The binder, a nanobody, covers a surface of loops and strands on PilZ, a pilus assembly protein from Halomonadaceae. All structures and outcomes here are computed, not measured.

Target: MTGDSMRDTSEKRDFIRMHVDTVIELFEDGSDQRMEGRCVDLSATGMAVEMERELAEGQRVHTSLPSNNPDFPPFETVSSVLRSEPIEGGRWRVGLRIEEVKR

Starting binder: QVQLVESGGGLVQAGGSLRLSCAASGFTGYILSTHWYRQAPGKEREWVAAINVILDLTHYADSVKGRFTISRDNAKNTVYLQMNSLKPEDTAVYYCNVLLVTGRGLLEDYWGQGTQVTVSS

Folding the sequences together gives this model.
């Protein structure tokens, strides 16, 4: 289930990706190992992250994008891995589905 | 209930300027980002610009970069799109989309009704 399947039936629920380029921290559910990547796309239902390794499809991950606005907390999620694709330089583009935005 | 009120559209000569507004009210939680989209007759809706409150970042489509500026007034929960050096190709219905984080931590988006911008040559 992704936001893409909702687009065809409701124009008002179509989520367009915002192109960003910012540091994102991740860790796999149940791990205290922090990973770092670059968030390159963000939407209501997902994000794309470029990073040094692939993640397994279905893996739950926690993400944190820092806030530069003092009136707001960091943007933190619990997400799941949709896919990992190799890209230039031995890096990977990891697609995430946002399951929950942490407060 | 969430309300989005778009305004500022109209008819303008090529080379002119307009400022669009998207005012949000009636919600709980907080606004994560606001996006402007446009749709010309017979074309797919296209993304124009965005402002992300958390990242304090603005972004623009290549076709409008340097001509359009997105800004916000947090006190009024209003986002503006200043459109300068307008071209006939900018003719479209402009929509705002507000991405909210609800009190339960869910992302929800809301669309405005659209405002017509017509640029004559």
């Amino acid at each position: 289930m992704t936001g893409d399947s909702m687009r065809d039936t409701s124009e008002k629920r179509d989520f367009i990706r915002m192109h960003v380029d910012t540091v994102i921290e991740l860790f796999e559910d149940g791990s205290d190992q922090r990973m770092e990547g670059r968030c390159v796309d963000l939407s209501a239902t997902g994000m794309a992250v470029e990073m040094e390794r692939e993640l397994a499809e279905g893996q739950r991950v926690h993400t944190s994008l820092p806030s530069n606005n003092p009136d707001f907390p960091p943007f933190e999620t619990v997400s799941s891995v949709l896919r990992s694709e190799p890209i230039e330089g031995g890096r990977w583009r990891v697609g995430l589905r946002i399951e929950e935005v942490k407060r | 209930q969430v309300q989005l009120v778009e305004s500022g559209g109209g008819l303008v000569q090529a080379g002119g300027s307009l400022r669009l507004s998207c005012a949000a009210s009636g919600f709980t939680g907080y606004i994560l980002s606001t996006h402007w989209y446009r749709q010309a007759p017979g074309k797919e809706r296209e993304w124009v610009a965005a402002i992300n409150v958390i990242l304090d970042l603005t972004h623009y489509a290549d076709s409008v970069k340097g001509r359009f500026t997105i800004s916000r007034d947090n006190a009024k929960n209003t986002v503006y799109l200043q459109m300068n050096s307008l071209k006939p190709e900018d003719t479209a219905v402009y929509y705002c989309n507000v991405l909210l984080v609800t009190g339960r931590g869910l992302l929800e988006d809301y669309w405005g009704q659209g405002t017509q911008v017509t640029v004559s040559s």

Numbering is sequential along each chain, following no antibody scheme. Mutations belong to the binder and the residues they touch to the target. Each design is made from and compared with the current lead, initially the starting binder.

## Design 1

Ile31 in CDR1 grazes the target's Phe72. Is Ile31Tyr likely to hurt the interaction?

Prediction: Yes. No reliable pose emerges, leaving the cause unclear.

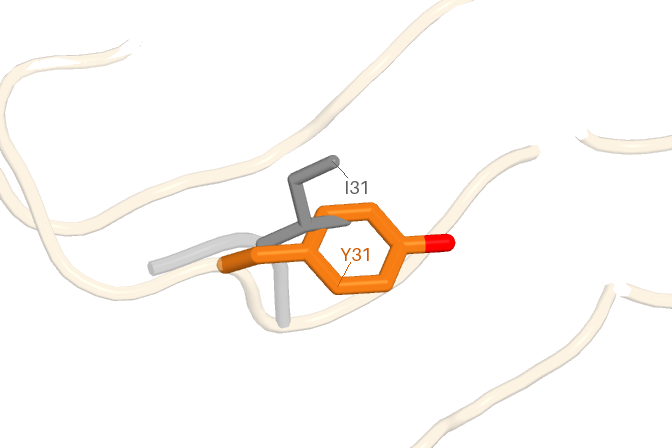
Ile31Tyr laid onto the earlier pose, old side chain gray and new orange, with no target residue (blue elsewhere) near enough to draw. Each close-up shows one of several predicted models, with close polar atoms joined by dashes; the description keeps to bonds found in a majority of the models.

## Design 2

Leu55 in CDR2 contacts Val20, Thr22 and Leu65, and its backbone hydrogen-bonds to Asn68; Asp109 in CDR3 skims Arg13 through Phe15. Does Leu55Met/Asp109Ser strengthen or weaken the complex?

Prediction: Neither. Met55 keeps only Thr22, while Ser109 hydrogen-bonds to Arg13's backbone, perhaps offsetting the losses.

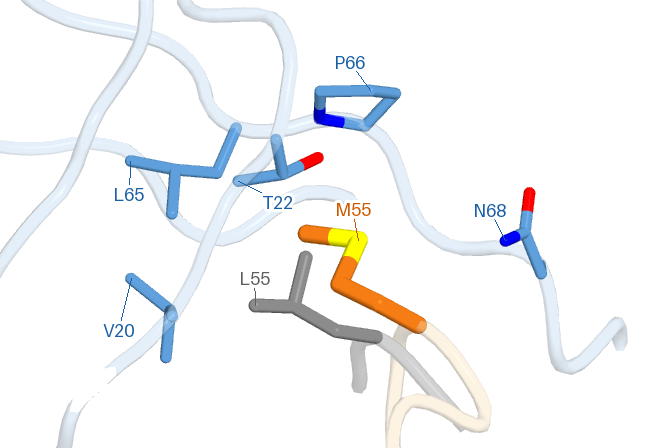
Leu55Met with target Val20, Thr22, Leu65 and Asn68.

## Design 3

Tyr30 in CDR1 rests on Phe72, and Asn52 in CDR2 on Met18. Is Tyr30Phe/Asn52Ile better, worse or tied?

Prediction: Tied. Both contacts persist, suggesting neither needs a polar group.

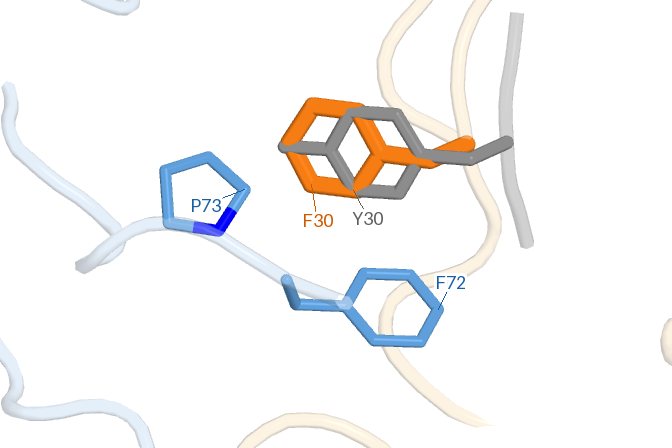
Tyr30Phe with target Phe72 and Pro73.

## Design 4

Leu32 in CDR1 meets Phe75; Asp56 in CDR2 brushes Asn68. Should Leu32Phe/Asp56Leu harm binding?

Prediction: No, it should help, and this becomes the current lead. Phe32 adds Leu42, Leu56 lies against Asn68 and Asn69, and the binder's Ile54 gains a backbone hydrogen bond with Asn69. Fuller packing at either site may be responsible.

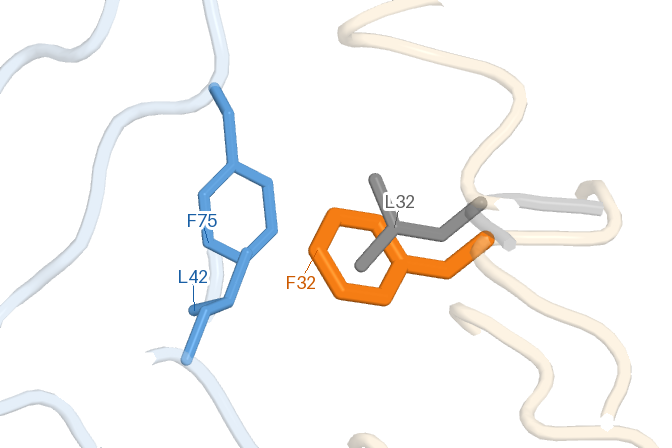
Leu32Phe with target Leu42 and Phe75.

## Design 5

Gly105 in CDR3 pairs backbones with the target's Val101. Does Gly105Arg tighten or loosen the complex?

Prediction: Neither. Arg105 keeps the pairing and forms a salt bridge with Glu100, whose benefit may be canceled by the cost of shedding water.

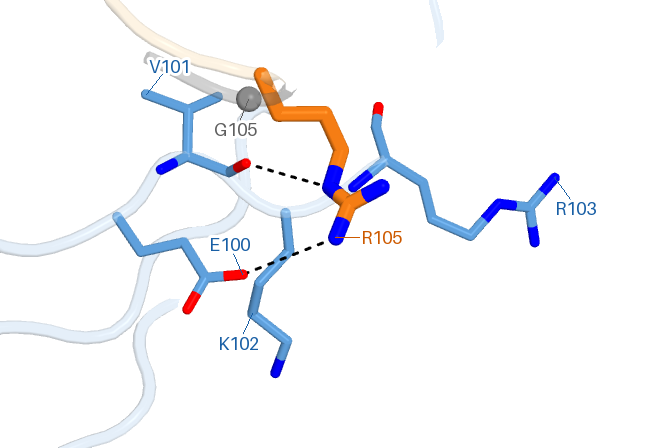
Gly105Arg with target Glu100 through Arg103.

## Design 6

Leu56 lies against Asn68 and Asn69. How does Leu56His rank: better, worse or tied?

Prediction: Far worse, with no dependable pose. A rigid, polar ring may fit poorly against this target loop.

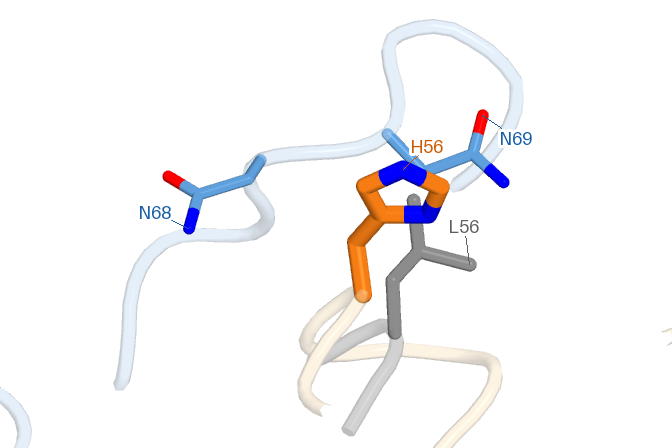
Leu56His with target Asn68 and Asn69.

## Design 7

Val53 in CDR2 touches Phe72, and its backbone hydrogen-bonds to Asn69. Would Val53Trp hurt the interaction?

Prediction: No, it probably stays the same. The pose shifts, but Trp53 keeps both contacts, so there seems to be room for bulk.

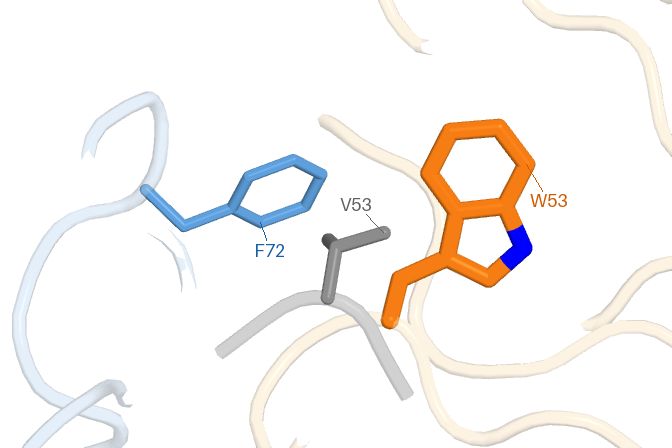
Val53Trp with target Phe72.

## Design 8

Phe32 contacts Leu42 and Phe75, and Leu56 contacts Asn68 and Asn69. Ile54 in CDR2 nestles against Ser67, Phe72 and Phe75, with backbone hydrogen bonds to Ser67 through Asn69. Does Phe32Val/Ile54Tyr/Leu56Asn strengthen or weaken the complex?

Prediction: It weakens it greatly, and no trustworthy pose results. Three packing residues change together, so none can be singled out.

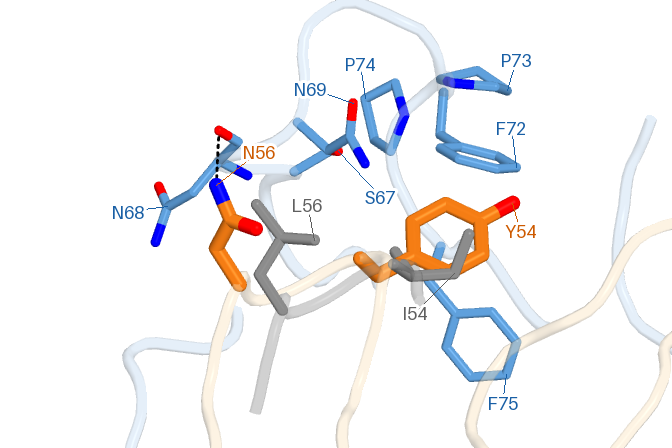
Ile54Tyr and Leu56Asn with target Ser67 through Asn69 and Phe72 through Phe75.

## Design 9

Phe32 spans Leu42 and Phe75. Tag Phe32Ile as better, worse or tied.

Prediction: Worse. Ile32 retains Phe75 but loses Leu42, suggesting that the larger ring fills this hydrophobic patch better.

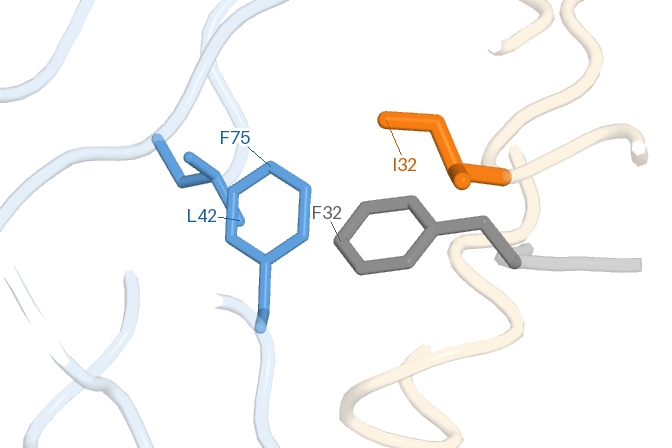
Phe32Ile with target Leu42 and Phe75.

## Design 10

Ile31 grazes Phe72, Val53 contacts Phe72 and Asn69, and Asp109 has no steady partner. Is Ile31Phe/Val53Trp/Asp109Glu likely to impair binding?

Prediction: No, it should help, and it becomes the current lead. Phe31 and Trp53 both lean on Phe72, while Glu109 remains unpartnered. Aromatic clustering may contribute, though Val53Trp alone is neutral.

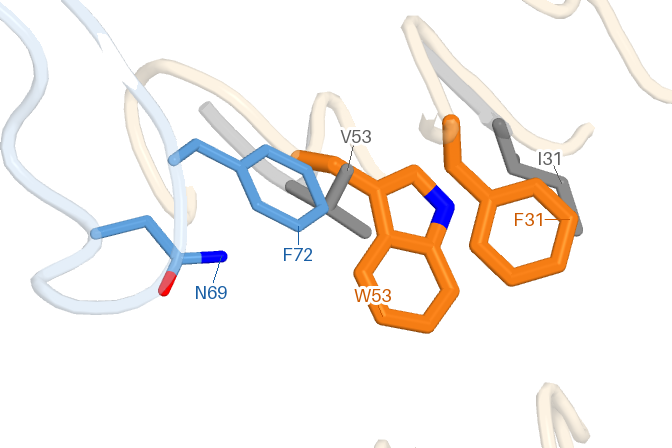
Val53Trp and Ile31Phe with target Asn69 and Phe72.

## Design 11

Phe31 and Trp53 both touch Phe72, and Trp53's backbone bonds to Asn69. Does Phe31Ile/Trp53Pro make the complex stronger or weaker?

Prediction: Weaker. Pro53 keeps both contacts, but Ile31 hardly reaches Phe72. The pose shifts and the binder's Leu55 leaves Thr22 and Leu65, possibly because proline constrains CDR2.

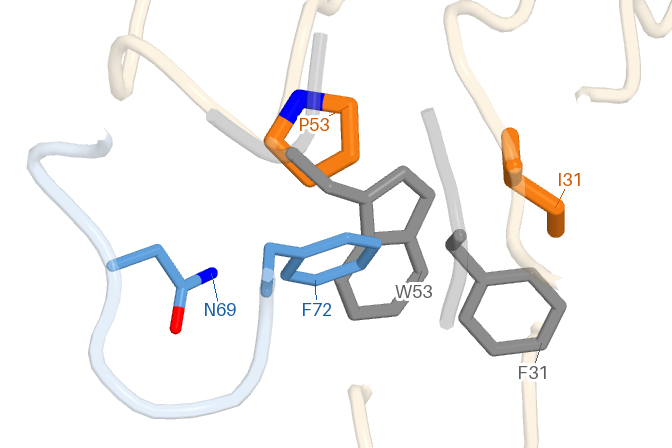
Trp53Pro and Phe31Ile with target Asn69 and Phe72.

## Design 12

Asn52 touches Met18; Leu56 touches Asn68 and Asn69. Is Asn52Ser/Leu56Phe better, worse or tied?

Prediction: Far worse, without a credible pose. As with histidine, a ring at 56 may fit badly, although Ser52 could contribute.

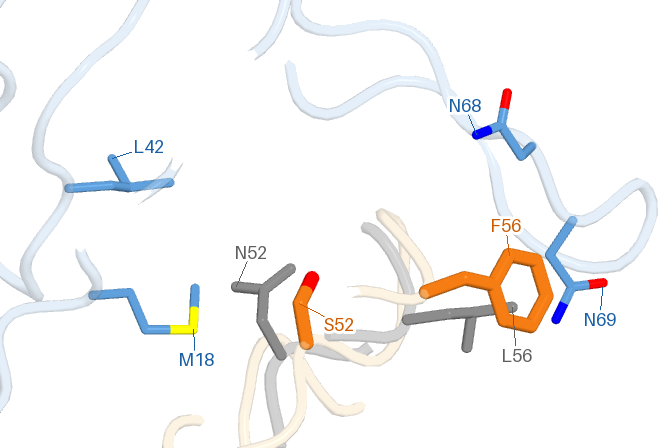
Leu56Phe and Asn52Ser with target Met18, Leu42, Asn68 and Asn69.

## Design 13

Gly105 still pairs backbones with the target's Val101. Would Gly105Arg hurt the current lead?

Prediction: No, it should help greatly, and this becomes the current lead. In a shifted pose, Arg105 keeps the pairing, lies along Glu100 and hydrogen-bonds to Glu99's backbone. The binder's Val101 gains Phe75, and its Leu106 gains Asp8 and Ser10. Since this mutation ties in design 5, its benefit apparently depends on the changes from design 10.

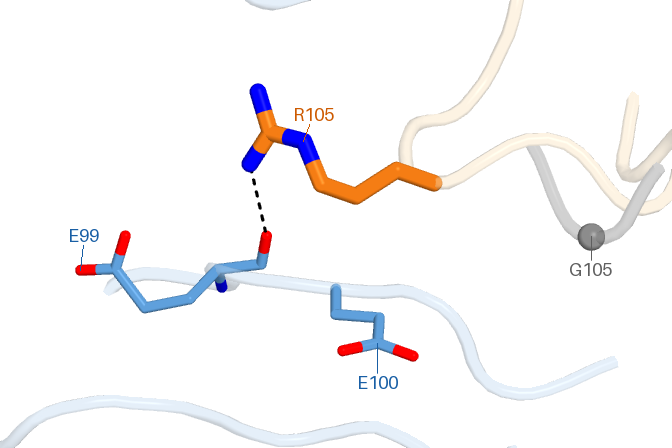
Gly105Arg with target Glu99 and Glu100, the old binder laid onto the new pose.

## Design 14

Phe32 now contacts Met18, Leu42, Ser43, Ala44 and Phe75; the binder's Val101 in CDR3 meets Phe75 and Arg103. Does Phe32Tyr/Val101Leu strengthen or weaken the complex?

Prediction: It weakens it. Tyr32 hydrogen-bonds to Ser43's backbone but loses Met18 and Ala44, while Leu101 trades Arg103 for the target's Val101. The new bond may not repay the lost packing.

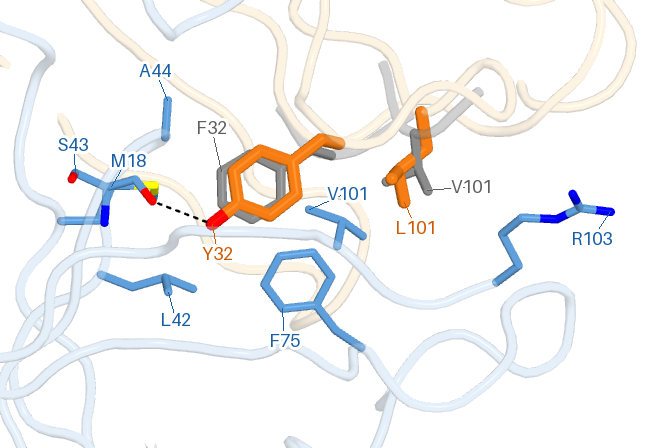
Phe32Tyr and Val101Leu with target Met18, Leu42 through Ala44, Phe75, Val101 and Arg103.

## Design 15

Phe32 fills the same patch, Leu57 in CDR2 touches Val20, and Leu106 in CDR3 touches Asp8 and Ser10. Rate Phe32Met/Leu57Phe/Leu106Asn as better, worse or tied.

Prediction: Far worse. The pose shifts, and although Phe57 adds Asp21, Met32 keeps only Leu42 and Phe75, and Asn106 loses both partners. Reduced packing is a plausible cause.

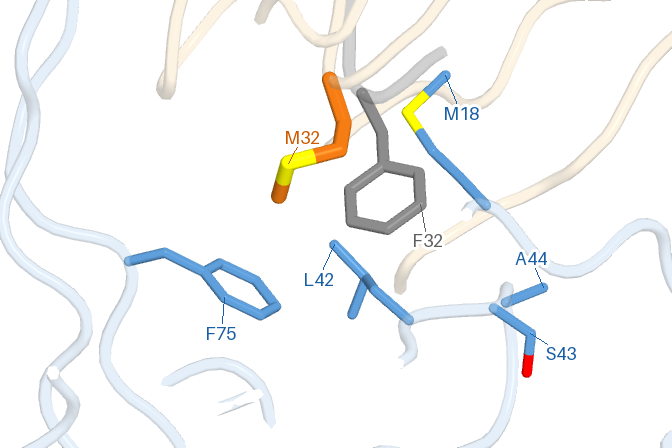
Phe32Met with target Met18, Leu42 through Ala44 and Phe75.

## Design 16

Tyr30 contacts Phe72, Pro73 and Arg103's backbone, Phe32 sits between Met18 and Phe75, and Asn52 touches Met18. Should Tyr30Arg/Phe32Leu/Asn52Asp harm the interaction?

Prediction: Yes, severely. Arg30 adds Phe75 and a hydrogen bond to Pro73's backbone, and Asp52 keeps Met18, but Leu32 retains only Ala44 and Phe75. The lost ring or new charges beside nonpolar surface could be responsible.

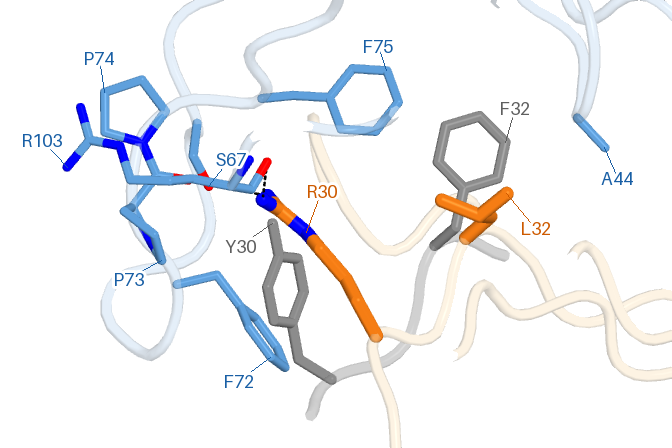
Tyr30Arg and Phe32Leu with target Ala44, Phe72 through Phe75 and Arg103.

## Design 17

Asn52 rests on Met18, and Leu56 on Asn68 and Asn69. Does Asn52Leu/Leu56Gly tighten or loosen the complex?

Prediction: It loosens it. Leu52 adds Leu42, but Gly56 makes no lasting contact, and the binder's Trp53 and Ile54 lose their hydrogen bonds to Asn69. Glycine may leave CDR2 too flexible.

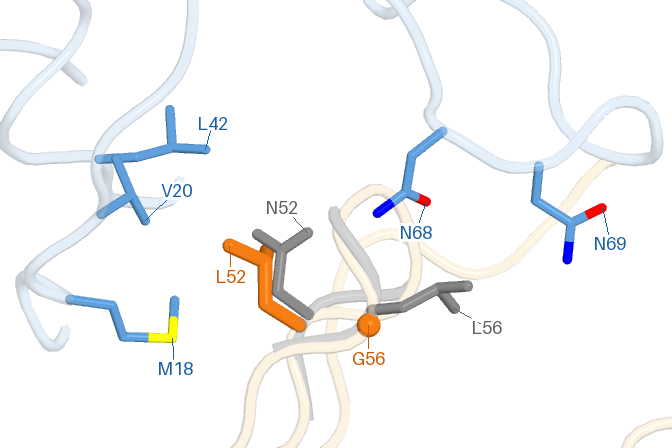
Asn52Leu and Leu56Gly with target Met18, Leu42, Asn68 and Asn69.

## Design 18

Phe31 now only brushes Phe72, Ile54 contacts Ser67 through Asn69, Phe72 and Phe75, and Tyr110 in CDR3 covers Ser5 and Met6. Is Phe31Met/Ile54Ser/Tyr110Phe better, worse or tied?

Prediction: Far worse. Met31 stays marginal, Ser54 adds a hydrogen bond to Ser67 but loses Phe75, and Phe110 disengages. Either loss of packing may matter.

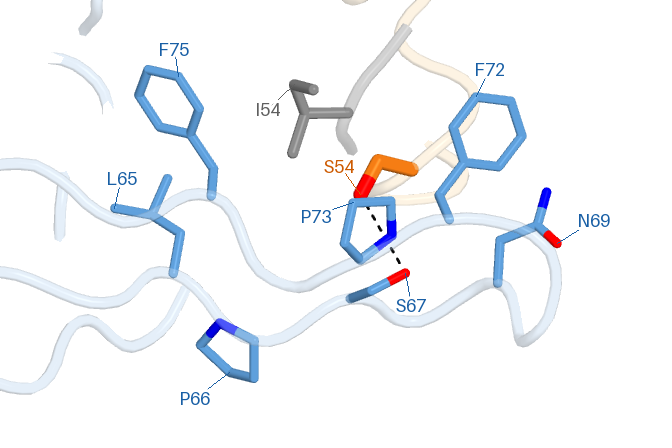
Ile54Ser with target Ser67, Asn69, Phe72 and Phe75.

## What the target wants

The best overall is design 13, carrying Ile31Phe/Leu32Phe/Val53Trp/Asp56Leu/Gly105Arg/Asp109Glu. Its modelled interface is confident, and it is predicted to bind far better than the start.

Final binder: QVQLVESGGGLVQAGGSLRLSCAASGFTGYFFSTHWYRQAPGKEREWVAAINWILLLTHYADSVKGRFTISRDNAKNTVYLQMNSLKPEDTAVYYCNVLLVTGRRLLEEYWGQGTQVTVSS

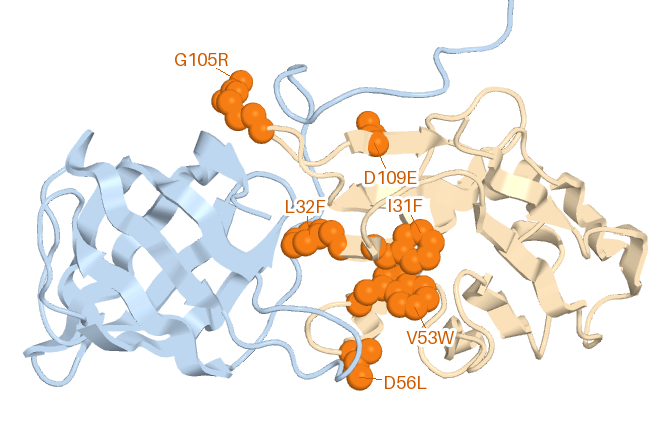
The final complex, target pale blue and binder pale orange, with side chains that differ from the start as orange spheres.

The predictions favor phenylalanine at binder position 32, filling the target patch around Leu42 and Phe75. They favor aliphatic side chains at 54, 55 and 56, with CDR2's backbone bonded to the target's Ser67 through Asn69. Aromatics at 30, 31 and 53 suit the area around the target's Phe72, though 30 and 53 allow some variation. In that setting, arginine at 105 is favored beside the target's Glu99 and Glu100, while the rest of CDR3 lies along the target's N-terminal stretch.

The predictions argue against tyrosine at 31, isoleucine at 32 and histidine at 56. Less certainly, because the evidence comes from combined mutations, they discourage other replacements at 32, 54 and 56, and trading nonpolar packing for an extra hydrogen bond.